User: What surface does this minibinder cover on its target, small ribosomal subunit protein uS8c?

Target: MVNDTISDMLTRIRNANLAKKTSVSLPKTKVHEKMCQILEQEGFIKTFSFSETNTNELIVDLKYQDFASFGNYGVGKPCITNLKRISKPGLRIYTNSREIPKVLGGMGILILSTSKGLMTDRQARKLCLGGEILCSVW

Starting binder: DIEEEMEEEVADISQELDAELAKGSISKKEKKKIIKLARKDIMLGILLQQLLTARNMIKEAKSKKDKKKYKKAYKQTKKQFKKAYKKYLKDQ

This is the structural model for those sequences.
């Protein structure tokens, strides 16, 4: 049956953030690599890299907000507040370029699969591309 | 099995809503409304959840600047919900 590697990635990141981990590993795939690029560009992760010990793995460095402005609590909140898988193998969700929704009025992003590859909702609107809505991040 | 996968998605939303219910961020009535909508159209349920999230962000905003920003997000999310609802009705 079809495996949902995107849902697996989102779950790994979500669990690592809840556990306050500094990093999480993912299988090295083109889809995961491109999704990590988007998350880094949008400021949701610190960075990602390729594992030196396992060439088939990506290492995602998780990003936490520093909070000195409010009493120096030292408590880091994950920069990723919510990860939601939208389109799934058994229930695909599509949008045309005119109807691409915003996440929380633009405070978050959608990651879409378009004819020109994976991109954010902002990029897809700019290029007038529709596609499958993979997930939302905010 | 399409029906089973739909229920899994609704269950994921329900679990998130239970956490919000425990915090008092939403009411039992609001949870039921989100679940009812999600069963009809997953996107409607997600948008309603975002709407209530924005409402709570407005309520807890500490500055006028943040409050204004969150009100703008709420208004835009409401507009998107209306648009998605029109699409849902067209597809009936």
């Amino acid at each position: 049956m079809v495996n949902d590697t995107i849902s697996d990635m989102l779950t790994r990141i979500r669990n690592a953030n809840l556990a306050k981990k500094t990093s999480v590993s993912l299988p090295k795939t083109k889809v995961h690599e491109k999704m990590c690029q988007i998350l880094e560009q949008e400021g949701f992760i610190k960075t990602f890299s390729f594992s030196e010990t396992n060439t088939n793995e990506l290492i995602v460095d998780l990003k936490y907000q520093d909070f000195a402005s409010f009493g120096n609590y030292g408590v880091g909140k994950p920069c990723i507040t919510n990860l939601k898988r939208i389109s799934k193998p058994g229930l695909r969700i599509y949008t045309n370029s005119r109807e691409i929704p915003k996440v929380l009025g633009g405070m978050g992003i959608l990651i879409l699969s378009t004819s020109k590859g994976l991109m954010t909702d902002r990029q897809a609107r700019k290029l007038c591309l529709g596609g499958e809505i993979l997930c939302s991040v905010w | 099995d399409i029906e089973e996968e739909m229920e899994e998605e609704v269950a994921d939303i329900s679990q998130e809503l239970d956490a919000e219910l425990a915090k008092g961020s939403i009411s039992k009535k609001e949870k039921k409304k989100i679940i009812k909508l999600a069963r009809k159209d997953i996107m409607l349920g997600i948008l309603l959840q975002q709407l209530l999230t924005a409402r709570n962000m407005i309520k807890e905003a500490k500055s006028k600047k943040d409050k204004k920003k969150y009100k703008k997000a709420y208004k835009q999310t409401k507009k998107q919900f209306k648009k998605a609802y029109k699409k849902y009705l067209k597809d009936q």

Model: It covers target loops around K88 to L91 and P101 to M107, along with W138 on a strand, a mix of basic and hydrophobic surface. All structures and binding outcomes here are computed; none is measured.

User: Binder Q49 and N56, in helix 3, make no steady target contact. Does Q49L with N56A reduce affinity?

Model: No, predicted affinity stays about the same, so the start remains the working design. L49 rests against target W138, as does binder I46, while A56 makes no contact. The added packing brings no evident benefit in this pair.

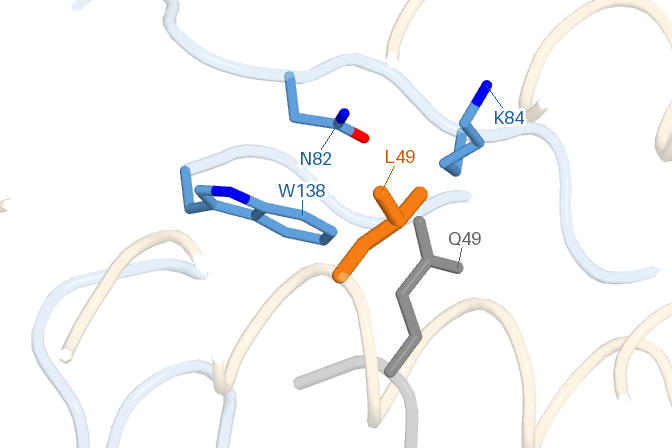
Q49L is shown with the old side chain gray, the new one orange, and target N82, K84 and W138 blue. Here and below, any dashes link polar atoms that lie close in one sampled model; only those that persist from model to model count as bonds in the text.

User: Binder D1, at the chain's start, has no steady partner, and A54 in helix 3 grazes target L104. Is D1G with A54L a gain or a loss?

Model: A predicted gain, and both mutations enter the working design. L54 packs against target L104, and binder M43 reaches target I93. G1 touches nothing, so fuller hydrophobic contact plausibly helps, though neither mutation is isolated.

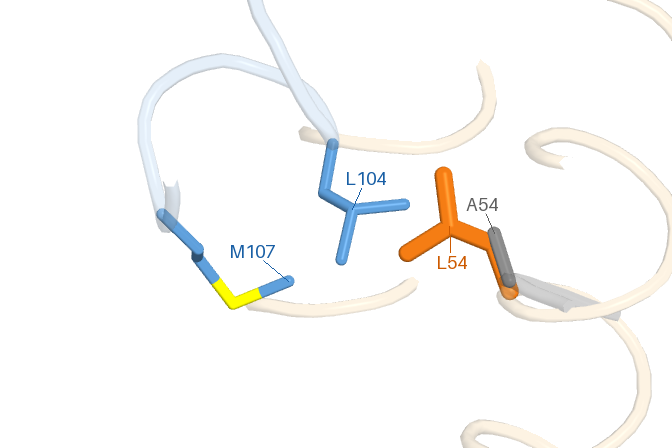
A54L is shown beside target L104 and M107.

User: Binder E16 in helix 1 forms a salt bridge with target K84, and T53 in helix 3 lies against target W138. Is binding enhanced by E16R with T53I?

Model: No, predicted binding is diminished, and the pair is dropped. I53 keeps the tryptophan contact, but R16 sits near target R14 and K84, probably replacing attraction with repulsion.

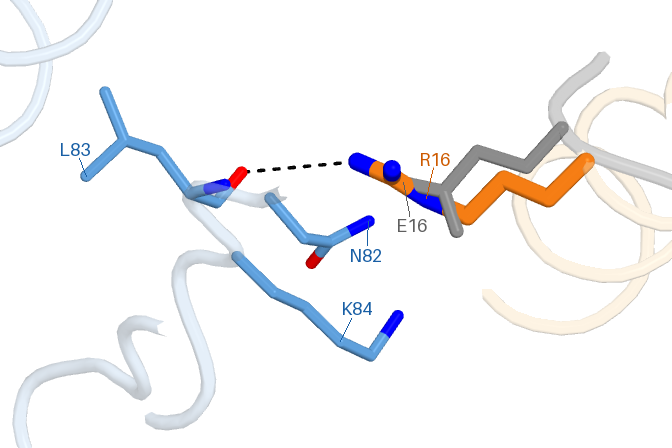
E16R is shown with target N82, L83 and K84.

User: Binder L54 contacts target L104, and A73 in helix 4 skims target L104, G105 and M107. Does L54A with A73M retain, exceed or fall short of the working design's binding?

Model: It falls far short in the prediction, with no reliable bound arrangement. Methionine may crowd the target loop, but its effect cannot be separated from losing the leucine.

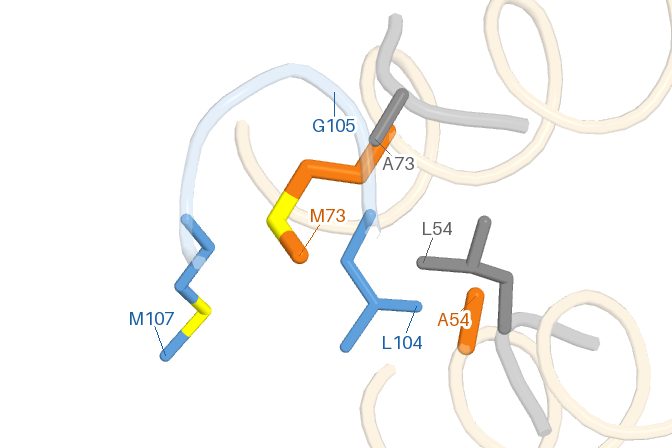
A73M and L54A are shown near target L104, G105 and M107.

User: Binder E8 in helix 1 brushes target K88, and binder K87 in helix 4 pairs with target E99. Is E8L with K87R harmful or helpful?

Model: Neither; it is modelled as roughly neutral and is not kept. L8 remains peripheral, and arginine preserves the positive charge and salt bridge.

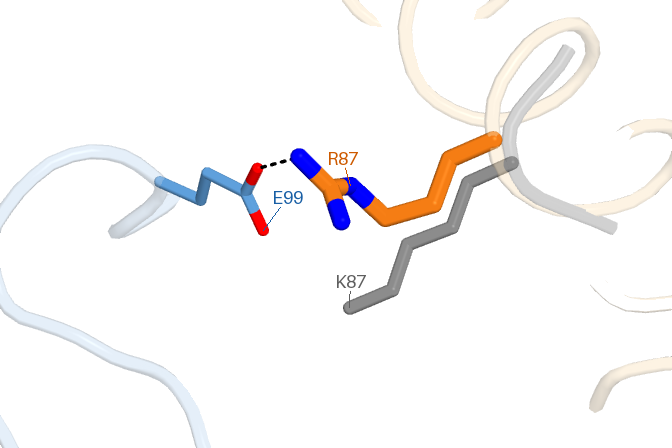
K87R is shown opposite target E99.

User: Binder E16 bridges to target K84, while L47 in helix 3 has no lasting contact. Does E16D with L47Y reduce affinity?

Model: No, it raises predicted affinity, and both are carried forward. Y47 settles against target P101, while the shorter D16 only grazes target N82 and K84. Aromatic rings pack well on proline, a possible explanation, although the mutations come together.

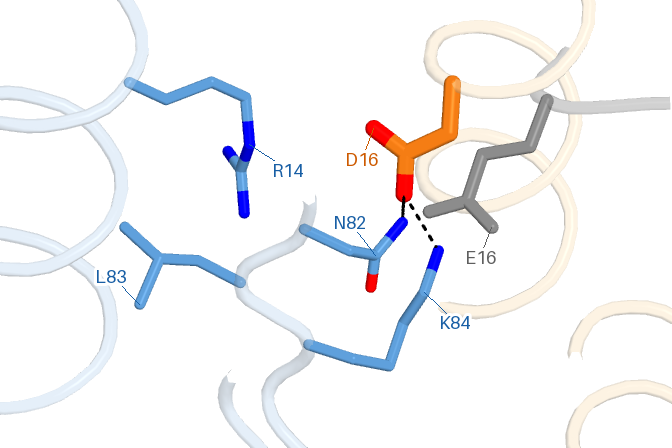
E16D is shown among target R14, N82, L83 and K84.

User: Binder D16 lightly touches target N82 and K84. Q80 in helix 4 contacts target P101 and hydrogen-bonds to the target K102 backbone. Is D16E with Q80P a gain or a loss?

Model: A large predicted loss, with no dependable placement of the binder. Earlier designs tolerate E16, so suspicion falls on proline, which disrupts helices and cannot donate that hydrogen bond.

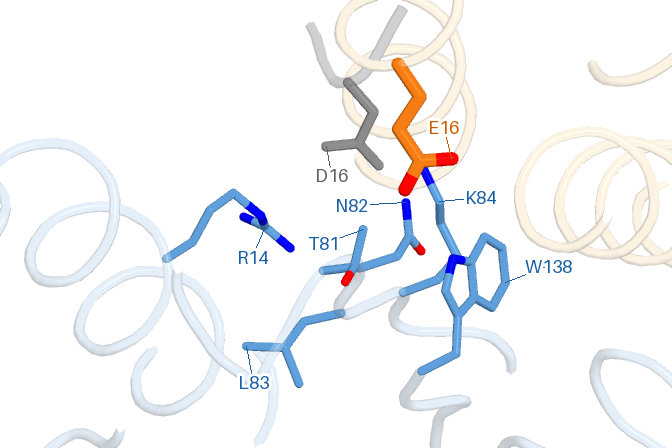
D16E is shown near target R14, N82 and K84, with the variant laid onto the earlier design's pose.

User: Binder Q49 now lies against target W138, and L54 against target L104. Is binding enhanced by Q49L with L54A?

Model: Yes, predicted binding is enhanced, and this becomes the working design. L49 spans target K84 and W138, and binder I46 and T53 also engage that tryptophan. A54 scarcely reaches target L104. Better packing around the tryptophan may outweigh that loss, but the earlier Q49L pair is neutral, so context seems to matter.

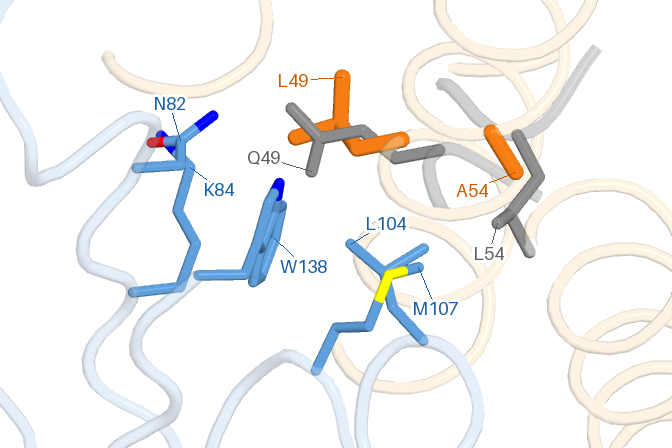
Q49L and L54A are shown with target K84, L104 and W138.

User: Binder I13 in helix 1 grazes target K84, and M43 in helix 3 rests on target I86. Does I13D with M43W retain, exceed or fall short of the working design's binding?

Model: It is predicted to retain it, and is not adopted. W43 extends to target I93, P101 and I133, and D13 pairs with target K88. Binder D12 loses its salt bridges to target R14 and K84, perhaps cancelling those gains.

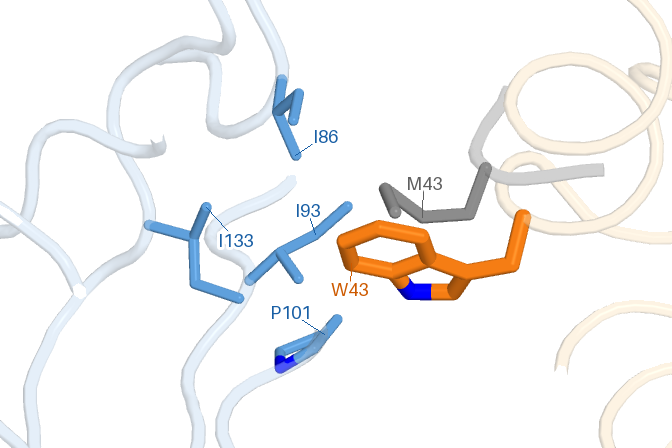
M43W is shown among target I86, I93, P101 and I133.

User: In binder helix 1, E9 leans on target K88 and I13 skims target K84. Is E9S with I13P harmful or helpful?

Model: Very harmful, as modelled. S9 hardly reaches the lysine, P13 loses contact, and the binder shifts, breaking the salt bridge from its D12 to target K84. Proline probably distorts the helix, though serine may contribute.

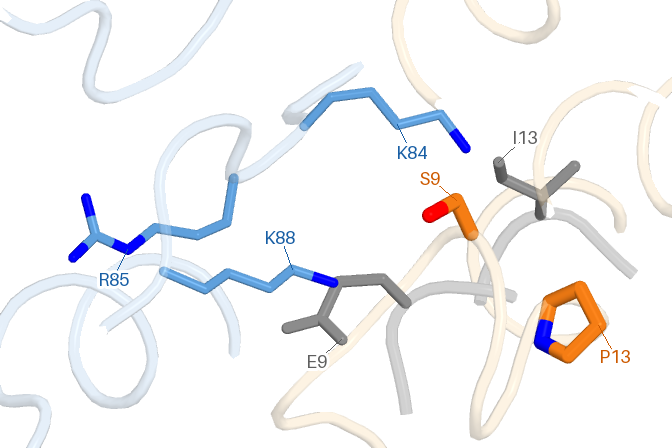
E9S and I13P are shown beside target K84, R85 and K88.

User: Starting from those same contacts, does E9K with I13V reduce affinity?

Model: No, predicted affinity is about level, and the working design stands. K9 hydrogen-bonds to the backbone of target I86 and L91, while V13 makes no steady contact. Placing a positive charge by target K88 might offset the new bonds.

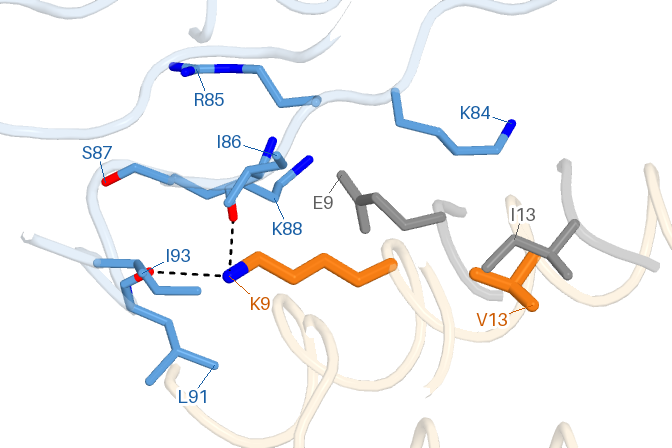
E9K and I13V are shown with target K84, I86, K88 and L91.

User: Binder D16 now hydrogen-bonds to target N82 and pairs with target K84, while Q80 holds target P101 and K102. Is D16L with Q80V a gain or a loss?

Model: A large predicted loss. L16 only brushes target N82, and V80 just reaches target P101 and K102. Neither hydrophobic side chain can replace the polar bonds, a likely cause, though each one's share is unknown.

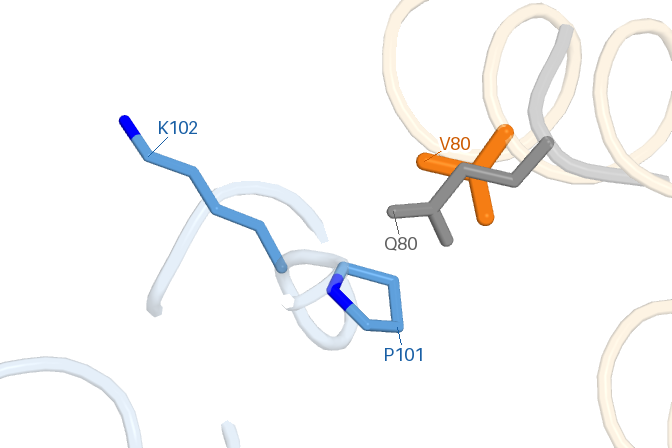
Q80V is shown beside target P101 and K102.

User: Binder I13 grazes target K84, and Q50 in helix 3 packs against target L104 and W138. Is binding enhanced by I13K with Q50H?

Model: No, predicted binding is greatly diminished, and no trustworthy complex emerges. Lysine may be repelled by the basic surface, or the rigid histidine may fit poorly; there are no contacts to settle which.

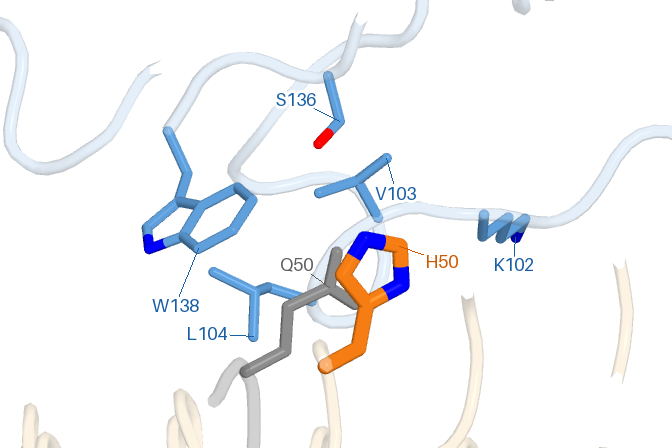
Q50H is shown near target V103, L104 and W138.

User: Binder D12 in helix 1 forms salt bridges with target R14 and K84, and M43 contacts target I86. Does D12W with M43W retain, exceed or fall short of the working design's binding?

Model: It is predicted to fall short. W12 lies against target L10 and R14, and W43 against target I86, P101 and I133. That packing may not repay the lost acid. The neutral M43W variant also loses these bridges, but adds one through D13.

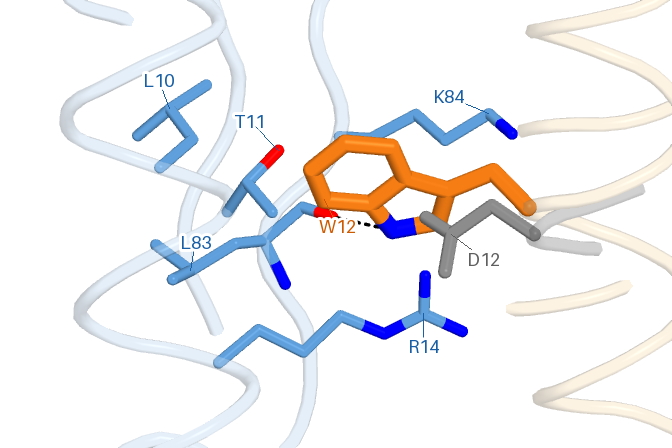
D12W is shown with target L10, R14, L83 and K84.

User: Binder D41, in a loop, has no steady target contact, and A54 skims target L104. Is D41I with A54L harmful or helpful?

Model: Very harmful in the prediction, which cannot place the binder reliably. Earlier working designs accommodate L54, so D41I is the likelier cause. Aspartate might stabilize the binder's loop, but interface contacts offer no explanation.

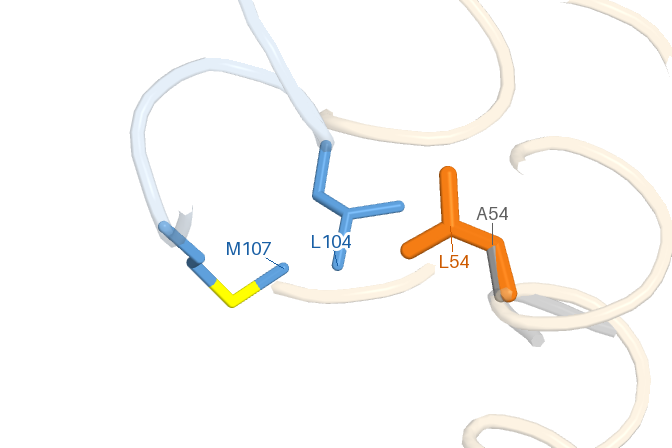
A54L is shown next to target L104 and M107.

User: Binder E9 rests on target K88, and A54 grazes target L104. Does E9Q with A54L reduce affinity?

Model: No, it raises predicted affinity, and both join the working design. Q9 hydrogen-bonds to target K88 and the backbone of target R85 and I86, while L54 packs against target L104 again. A neutral amide can both donate and accept hydrogen bonds, which may suit this spot, though either mutation could drive the gain.

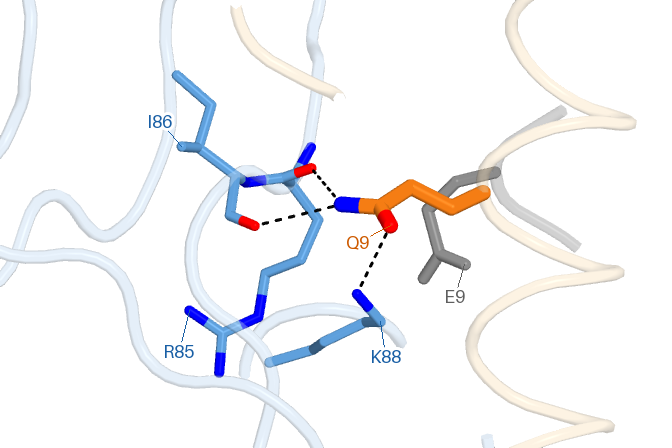
E9Q is shown with target R85, I86 and K88.

User: Binder D12 pairs with target R14 and K84, and T77 in helix 4 brushes target L104 and G105. Is D12Y with T77S a gain or a loss?

Model: A predicted loss, so neither is kept. S77 makes the same light contacts. Y12 hydrogen-bonds to target T11 and R14 but forms no salt bridges, again suggesting that charge matters more here than bulk.

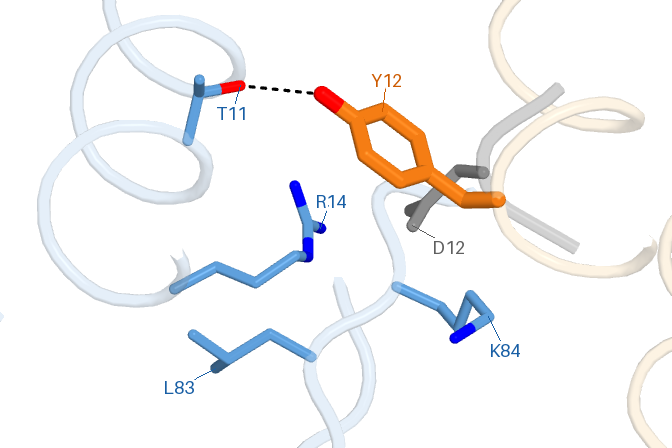
D12Y is shown with target T11, R14, L83 and K84.

User: Which design is best overall?

Model: The one carrying D1G, E9Q, E16D, L47Y, Q49L and A54L. Its predicted binding is far better than the start's, and its interface is modelled with confidence.

Final binder: GIEEEMEEQVADISQDLDAELAKGSISKKEKKKIIKLARKDIMLGIYLLQLLTLRNMIKEAKSKKDKKKYKKAYKQTKKQFKKAYKKYLKDQ

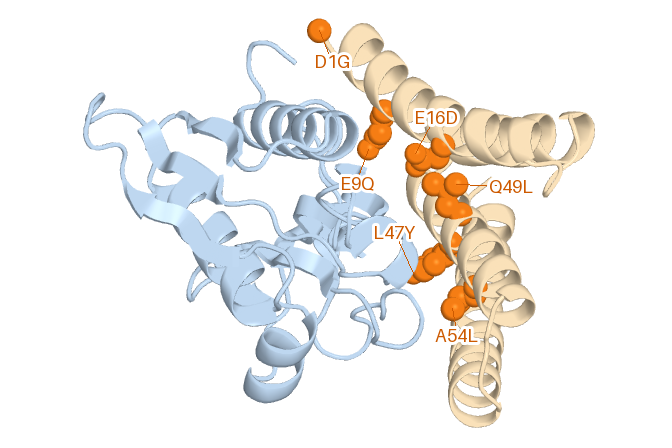
The whole final complex is shown with the target pale blue, the binder pale orange, and side chains that differ from the start as orange spheres.

User: What does this target want from a binder?

Model: The predictions favor polar partners along binder helix 1: acids at 12 and 16 facing the patch of target R14, N82 and K84, and glutamine at 9 bonding to target backbone and K88.

Along helix 3 they favor mostly hydrophobic packing, with M43 and I46 on target I86, Y47 on target P101, L49 on target W138, and L54 on target L104, although alanine also serves at 54. Binder M57 and Y70 cover target M107, binder Q50 and Q80 hydrogen-bond to that loop's backbone, and binder K83 pairs with target E99.

Because the mutations come in pairs, these individual preferences are inferences. With that limit, the predictions argue against proline within the interface helices, aromatics at 12, arginine or leucine at 16, bulk at 73, and replacing binder D41, Q50 or Q80.